User: How can a nanobody grip a site where hydrophobic helical side chains lie beside charged groups and histidine-bearing loops? The target is an MBL fold metallo-hydrolase from Actinomycetes.

Target: MTRRLPDISAGSALTLHVAGRRIELLHPGRPAHTTGDLIAWLPEERVLFSGDLVFAGLTPLVFMGSVDGALAAVDWLESLQPDVVVPGHGPVLTATGITRVLDEHRRYYRLLLDTAQDGLSRGLTPLQAARQVDLGEFTDWADAERIVLNLHRVYADHAGRDFDVIAAFGDAVAWLGHPMHTSV

Starting nanobody: QVQLVESGGGLVQAGGSLRLSCAASGRLDDDYLVGWFRQAPGKERESVAAIFWRDGSTHYADSVKGRFTISRDNSKNTVYLQMNSLKPEDTAVYYCAALNGSGYVDSGDSFYWGQGTQVTVSS

Backbone model:
Amino acid sequence: MTRRLPDISAGSALTLHVAGRRIELLHPGRPAHTTGDLIAWLPEERVLFSGDLVFAGLTPLVFMGSVDGALAAVDWLESLQPDVVVPGHGPVLTATGITRVLDEHRRYYRLLLDTAQDGLSRGLTPLQAARQVDLGEFTDWADAERIVLNLHRVYADHAGRDFDVIAAFGDAVAWLGHPMHTSV
Amino acid sequence: QVQLVESGGGLVQAGGSLRLSCAASGRLDDDYLVGWFRQAPGKERESVAAIFWRDGSTHYADSVKGRFTISRDNSKNTVYLQMNSLKPEDTAVYYCAALNGSGYVDSGDSFYWGQGTQVTVSS
């Protein structure tokens, strides 16, 4: 467990040397999965511990952060050129698996943005939009109900409104009862 | 896995107070949103109050603002709902719920639930 130092802020970096290894603790510089995301980067080994900026095999969750920030974070992680990504959840990624999963995240986040834009223009609630969206390739992702929470975040951010936690929490529960889809 | 156990429900007269507790068996870390739902007979379950573990920020349904207070005790891994100025329309089974924002849920969805505790407010 890496303890966050009291005077580390957004955009700050901390370099540690442990047993001769250089470890950089980095923040994406804006909200993404949450407001306080932190990665560990081993530049000599080219190993990236992404935390929950990467959900390999699961639906990403960004309702406590920002979808636009999560998109930017994907580009940022890719720019580090890692050989190995250890995600917050799911299997270790190497080689083409890194590119594939990062591209999947981009497509999911763009689906969220497109769905919210359409929903807002048509006067749909986030729950109504979630029920109408064609998940396509994401249908079999674990925790698919997270789309409801994520859409509440996108609606709030893009409408310039405070995030309504109670409405989001309630709508996510209202979604429960749909079958969970598991990828093969 | 997190197991949630509610307690503190009971019968109370209108205008009275109750304090509900929700004890978690697993650690609640910064990625949790923890809250209370309630379900009255013949009605849909509704969200009442929630607290983010990361910053301790609290959120309330309009129907309970100013009367209910959600709080936590990190050392006891427990969330509380202080319910004041209770009304007959607050009568319901109250459920504690926890959402794990880091993406790990045994049930195949994002939520852990308690068994519920009955609150009955007599007029």
């Amino acid at each position: 467990m890496t303890r966050r130092l009291p005077d580390i802020s957004a955009g700050s970096a901390l370099t540690l040397h442990v047993a001769g290894r250089r470890i950089e603790l980095l923040h994406p510089g804006r909200p993404a999965h949450t407001t306080g995301d932190l990665i560990a980067w081993l530049p000599e080994e080219r190993v990236l511990f992404s935390g929950d900026l990467v959900f390999a095999g699961l639906t990403p969750l960004v309702f406590m952060g920002s979808v636009d920030g999560a998109l930017a974070a994907v580009d940022w992680l890719e720019s580090l050129q890692p050989d190995v990504v250890v995600p917050g959840h799911g299997p270790v990624l190497t080689a083409t698996g890194i590119t594939r999963v990062l591209d999947e995240h981009r497509r999911y986040y763009r689906l969220l943005l497109d769905t919210a834009q359409d929903g807002l223009s048509r006067g749909l609630t986030p729950l109504q939009a979630a029920r109408q969206v064609d998940l396509g390739e994401f249908t079999d992702w674990a925790d698919a109900e997270r789309i409801v929470l994520n859409l509440h975040r996108v609606y709030a951010d893009h409408a310039g409104r405070d995030f309504d936690v109670i409405a989001a929490f309630g709508d996510a529960v209202a979604w429960l009862g749909h079958p969970m889809h598991t990828s093969v | 896995q997190v197991q949630l156990v509610e307690s503190g429900g009971g019968l109370v007269q209108a205008g009275g107070s109750l304090r509900l507790s929700c004890a978690a068996s697993g650690r609640l870390d910064d990625d949790y949103l923890v809250g209370w739902f309630r379900q009255a007979p013949g009605k849909e379950r509704e969200s009442v109050a929630a607290i983010f573990w990361r910053d301790g920020s609290t959120h309330y349904a309009d129907s309970v603002k100013g009367r209910f207070t959600i709080s936590r005790d990190n050392s006891k891994n427990t969330v509380y709902l202080q319910m004041n100025s209770l009304k007959p329309e607050d009568t319901a089974v109250y459920y504690c719920a926890a959402l794990n924002g880091s993406g790990y849920v045994d049930s195949g969805d994002s939520f852990y639930w308690g068994q519920g505790t009955q609150v009955t407010v007599s007029s």

Model: It has to cover the nonpolar surface while giving hydrogen-bond partners to the polar groups it shields from water. Every structure and outcome here comes from prediction, not measurement. Numbering is sequential along each chain, without an antibody scheme. Each round modifies the incumbent, the best binder so far, and is compared with it.

User: What comes of isoleucine in place of Phe52 in CDR2, with glycine in place of Ser102 in CDR3?

Model: A predicted gain, and this becomes the incumbent. Phe52 rests against the target's Phe63, Met64 and Val165, whereas isoleucine only grazes the latter two. Glycine gives up a backbone hydrogen bond to target His89. These thinner contacts do not explain the gain.

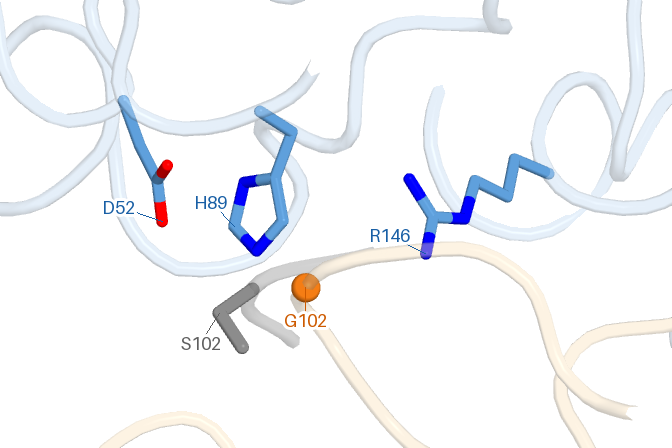
Glycine in place of Ser102, old side chain gray and new residue orange, with target Asp52, His89 and Arg146 in blue. Only one of the repeated predictions is pictured each time, with dashes for its possible hydrogen bonds; the text goes by what most predictions agree on, which may be fewer bonds.

User: And phenylalanine in place of Asn100, with aspartate in place of Gly102, both in CDR3?

Model: The pair is predicted to be neutral, so the incumbent stays. Position 100 keeps its hydrogen bond to target Arg146, which uses the backbone and so need not depend on the side chain. Asp102 only brushes target His89.

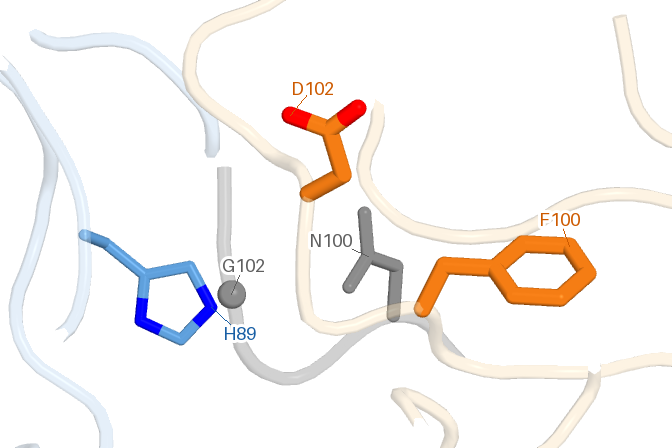
Phenylalanine in place of Asn100 and aspartate in place of Gly102, with target His89 and the old binder overlaid on the new pose.

User: What about tyrosine in place of His59 in CDR2, with lysine in place of Ser110 in CDR3?

Model: Predicted binding is weaker. Tyrosine covers target Val165 and Ile166, as histidine does. Lysine lies against target Asp143 and Glu145 but loses serine's hydrogen bonds to Glu145 and Arg146, plausibly the costlier change.

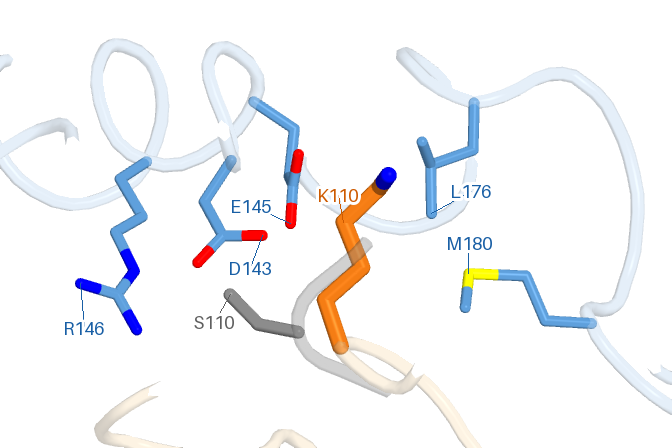
Lysine in place of Ser110, with target Asp143, Glu145 and Arg146.

User: How does CDR3 take glutamate in place of Asp109 and arginine in place of Ser110?

Model: This round is a predicted loss. Glutamate leaves aspartate's contact with target Leu176. Arginine forms a salt bridge with target Asp143, but serine's hydrogen bonds disappear. Charge pairing may be a poor replacement for a small, well-seated hydroxyl.

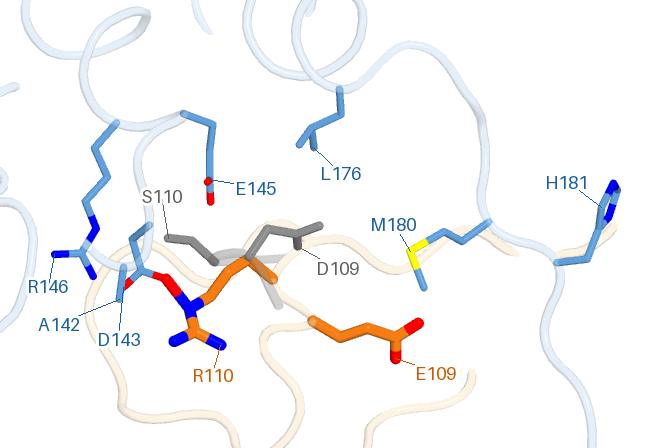
Glutamate in place of Asp109 and arginine in place of Ser110, with target Asp143, Glu145, Arg146 and Leu176.

User: Suppose arginine in place of Ser110 comes with phenylalanine in place of Ile52?

Model: That design is predicted to bind far more weakly. Phenylalanine recovers its packing with target Phe63, Met64 and Val165, while arginine again trades hydrogen bonds for the salt bridge. The binder's Leu99 and Phe111 lose target Leu149 and Val173, respectively. The steeper loss hints that isoleucine suits position 52 better, though the two arginine variants also differ at 109.

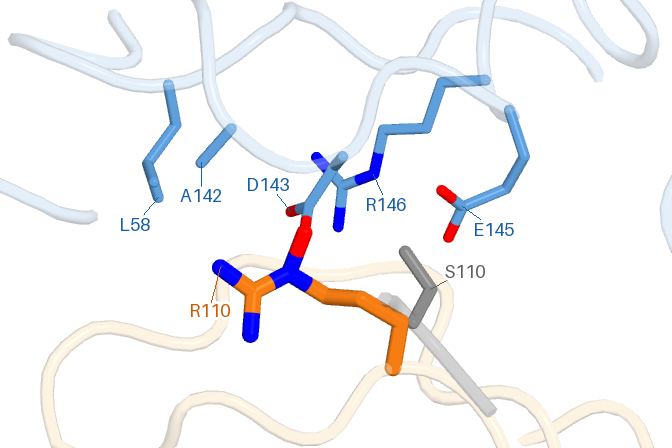
Arginine in place of Ser110, with target Asp143, Glu145 and Arg146.

User: What follows from arginine in place of Gly101 and tyrosine in place of Asp109, in CDR3?

Model: Together they are expected to hurt. Where glycine makes only light contact, arginine hydrogen-bonds to target His89 and, through the backbone, Arg146. Position 109 moves from target Leu176 to His181. However, binder Ser110 loses its backbone hydrogen bond to target Glu145, suggesting that the added bulk disturbs the loop.

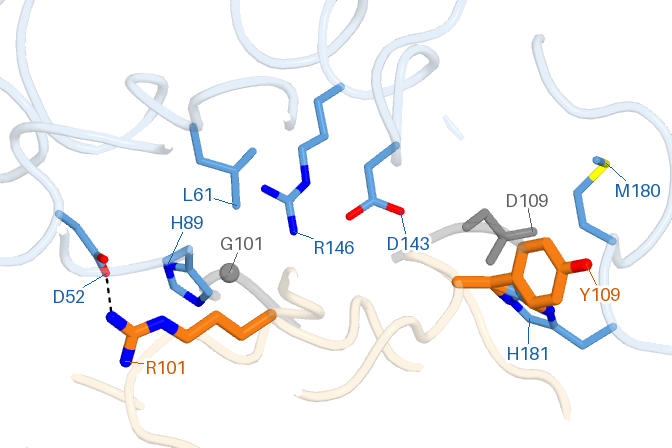
Arginine in place of Gly101 and tyrosine in place of Asp109, with target His89, Arg146 and His181.

User: And aspartate in place of Leu33 in CDR1, with tyrosine in place of Ser110?

Model: A large predicted loss. Leucine touches target Phe63, Val165 and Phe169; aspartate keeps only Phe169, and a carboxylate is costly to strip of water on such a surface. Tyrosine leans on target Glu145, Arg146 and Leu149 without serine's hydrogen bonds. Either substitution, or both, could be responsible.

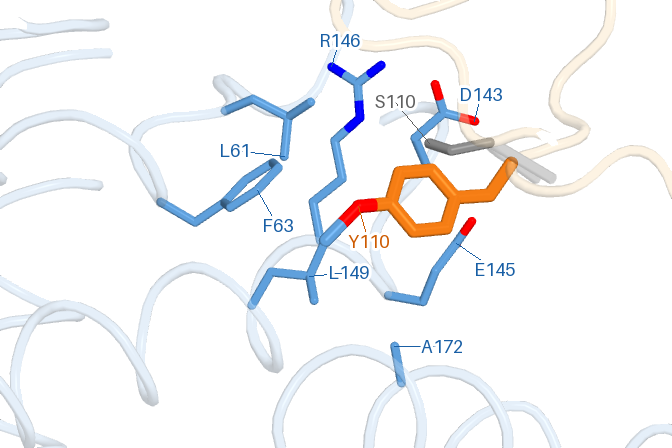
Tyrosine in place of Ser110, with target Glu145, Arg146 and Leu149.

User: How about lysine in place of Leu99 and leucine in place of Phe111, both in CDR3?

Model: They are predicted to be deleterious. Position 99 abandons target Phe63 and Leu149, gaining a salt bridge to Glu145 but approaching the like charge of Arg146. Leu111 holds target Val173 and Leu176 without reaching Phe169 and Ala172 as the ring does. Binder Ser110 also loses part of its hydrogen bonding, so the cost may be both polar and hydrophobic.

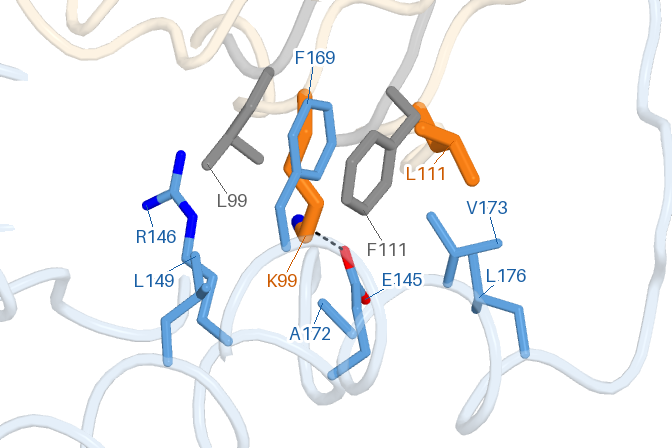
Lysine in place of Leu99 and leucine in place of Phe111, with target Glu145, Arg146, Leu149 and Phe169.

User: What happens with tyrosine in place of Asp31 in CDR1 and leucine in place of His59?

Model: Predicted binding is much weaker. Tyrosine removes a negative charge near target Asp52 but finds no stable partner, and leucine retains histidine's contacts with target Val165 and Ile166. The contacts leave this loss unexplained.

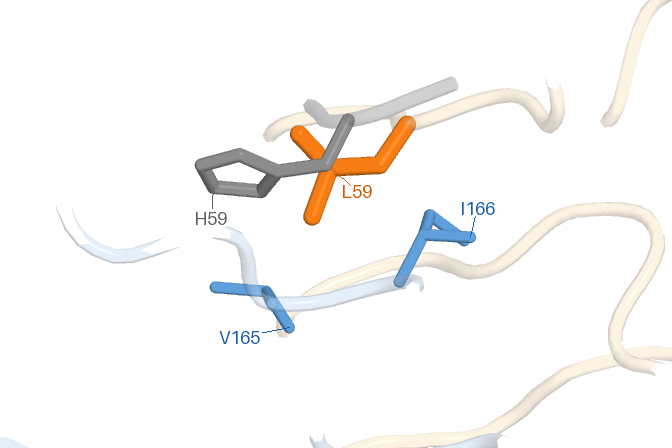
Leucine in place of His59, with target Val165 and Ile166.

User: And serine in place of Gly102, with threonine in place of Tyr104, in CDR3?

Model: Predicted binding is about unchanged, and the incumbent stands. Serine restores the backbone hydrogen bond to target His89, while threonine drops tyrosine's faint contacts with target Leu58 and Asp143. Unless the effects cancel, neither matters much, which tentatively points to Ile52 for the first round's gain.

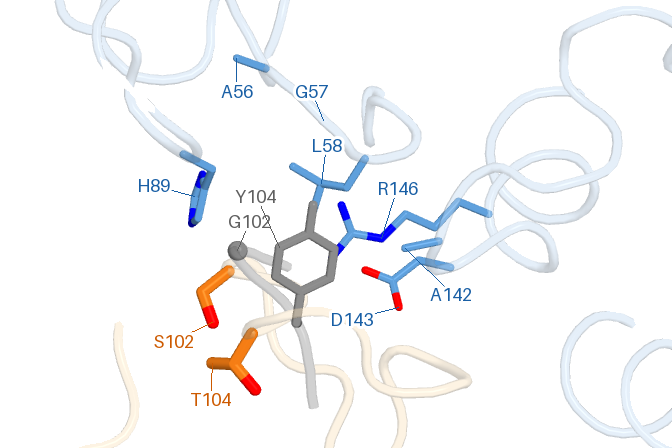
Serine in place of Gly102 and threonine in place of Tyr104, with target Leu58, His89 and Asp143.

User: What of arginine in place of Gly35 in CDR1, with threonine in place of Ile52?

Model: The predicted loss is large, and the variant cannot be placed reliably on the target. In the incumbent, Gly35 skims target Phe169, and Ile52 skims target Met64 and Val165. Arginine may simply lack room, but its contacts are unknown and the more polar threonine could contribute.

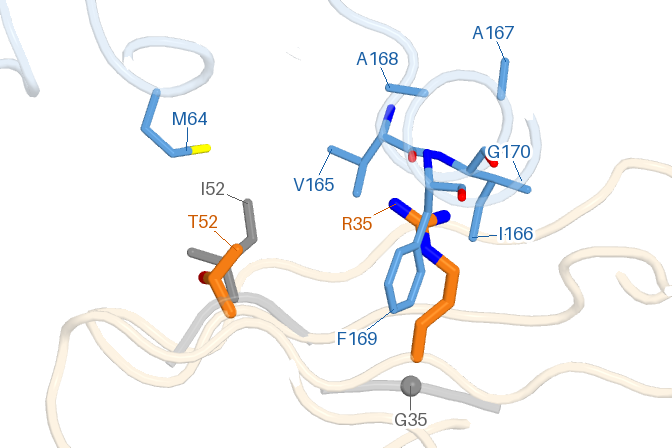
Arginine in place of Gly35 and threonine in place of Ile52, overlaid on the earlier design's pose, with target Met64, Val165 and Phe169.

User: How do leucine in place of Gly103 and phenylalanine in place of Tyr104 fare in CDR3?

Model: They are expected to hurt. Leucine meets target Asp52 and Gly88 but loses glycine's backbone hydrogen bond to His89, and phenylalanine has no lasting contact. Binder Ser110 also loses its backbone bond to target Glu145. Glycine may permit a loop shape that leucine disfavors.

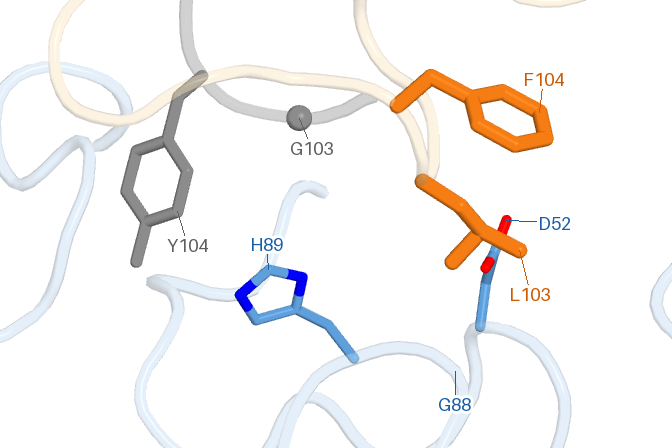
Leucine in place of Gly103 and phenylalanine in place of Tyr104, with target Asp52, Gly88 and His89 and the old binder overlaid on the new pose.

User: What about glutamine in place of Arg54 in CDR2, with phenylalanine in place of Leu99?

Model: This design is predicted to bind more tightly and becomes the incumbent. Glutamine gives up arginine's contact with target Thr34 and just grazes Met64. Position 99 keeps target Leu149 and exchanges Phe63 for Leu61 and Phe169, so a ring may fill this hydrophobic patch better.

CDR1's contacts change too. Binder Tyr32 now hydrogen-bonds to target Asp52 and sits against Leu61 and Phe63. Binder Asp31 no longer crowds that same aspartate, although binder Leu33 loses some packing. Neither substitution can be credited alone.

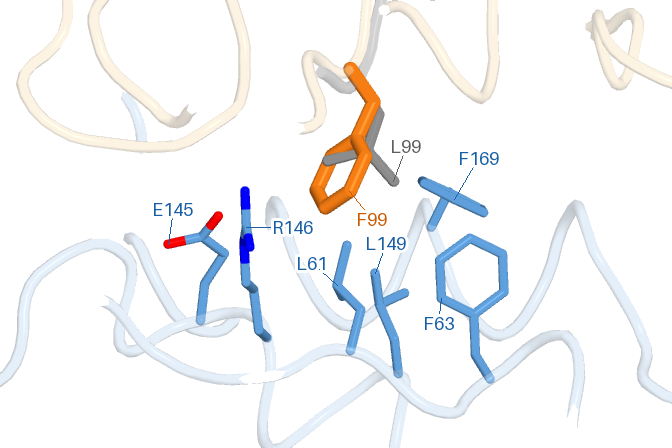
Phenylalanine in place of Leu99, with target Leu61, Phe63, Leu149 and Phe169.

User: From there, what do lysine in place of Ser110 and leucine in place of Phe111 do?

Model: They are predicted to be strongly deleterious. Serine's hydrogen bonds to target Asp143, Glu145 and Arg146 give way to a salt bridge with Asp143. Phe111 spans target Glu145, Phe169, Ala172, Val173 and Leu176, while leucine keeps only Val173. The binder shifts and its Tyr32 loses the new contacts, suggesting that this stretch of CDR3 anchors the pose.

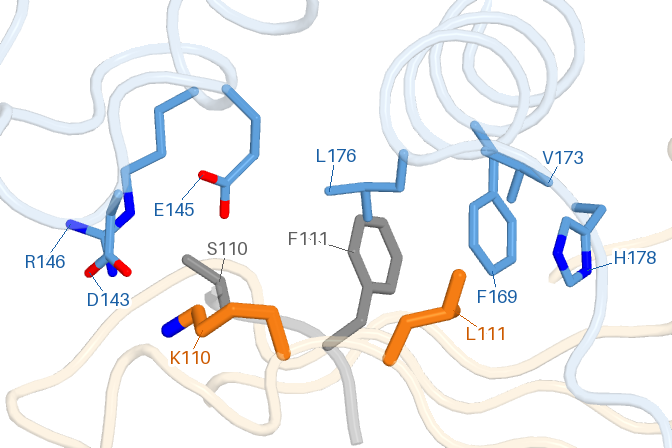
Lysine in place of Ser110 and leucine in place of Phe111, with target Asp143, Glu145, Phe169 and Val173.

User: And glutamate in place of Ser57 in CDR2, with leucine in place of Gly101?

Model: A predicted loss. Position 57 has no consistent target contact either way. Leucine reaches target Leu61 and Phe63 and keeps the backbone bond to Arg146, but loses the one to His89. The pose moves, and binder Tyr32 loses target Asp52, Leu61 and Phe63, perhaps because leucine competes for that surface.

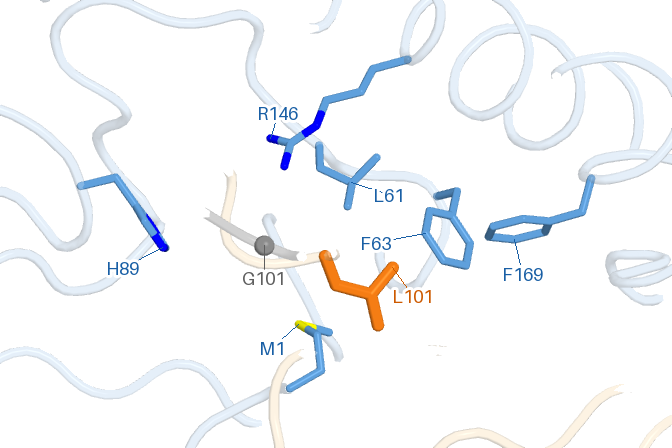
Leucine in place of Gly101, with target Leu61, Phe63, His89 and Arg146.

User: Which design comes out best overall?

Model: The one with isoleucine in place of Phe52, glutamine in place of Arg54, phenylalanine in place of Leu99 and glycine in place of Ser102. It is predicted to bind more tightly than the start, with a confidently modelled interface.

Final nanobody: QVQLVESGGGLVQAGGSLRLSCAASGRLDDDYLVGWFRQAPGKERESVAAIIWQDGSTHYADSVKGRFTISRDNSKNTVYLQMNSLKPEDTAVYYCAAFNGGGYVDSGDSFYWGQGTQVTVSS

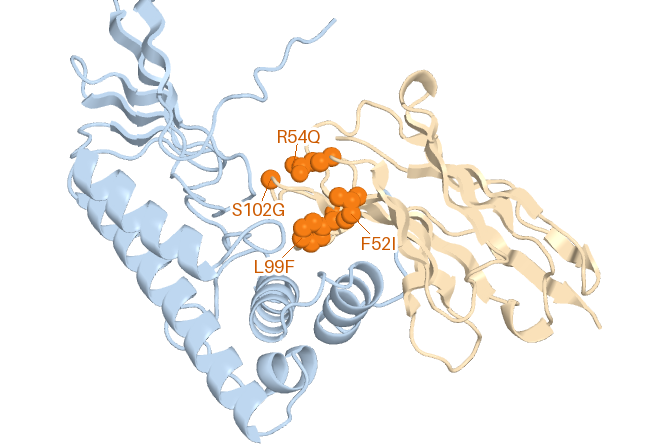
The final complex, target pale blue and binder pale orange, with side chains that differ from the start as orange spheres.

User: So what does this target want from a binder?

Model: The predictions favor hydrophobic cover for the target's Leu149, Phe169, Val173 and Leu176, supplied by the binder's Leu33, Phe99 and Phe111 and its framework Phe37 and Trp113. Binder Ile52 and His59 extend that cover to target Val165.

On the polar side, they favor a small hydroxyl at binder position 110, where serine bonds to target Asp143, Glu145 and Arg146. A glycine-rich CDR3 offers its backbone to target His89 and Arg146, and binder Tyr32 combines ring packing with hydrogen bonds to target His33 and Asp52.

Because substitutions come in pairs, individual rules remain inferences. Still, every variant with a large residue at binder position 110 is a predicted loss, even with a salt bridge. The predictions also argue against charge at 33 or 99, bulk at glycines 35, 101 and 103, replacing His59, and shrinking Phe111.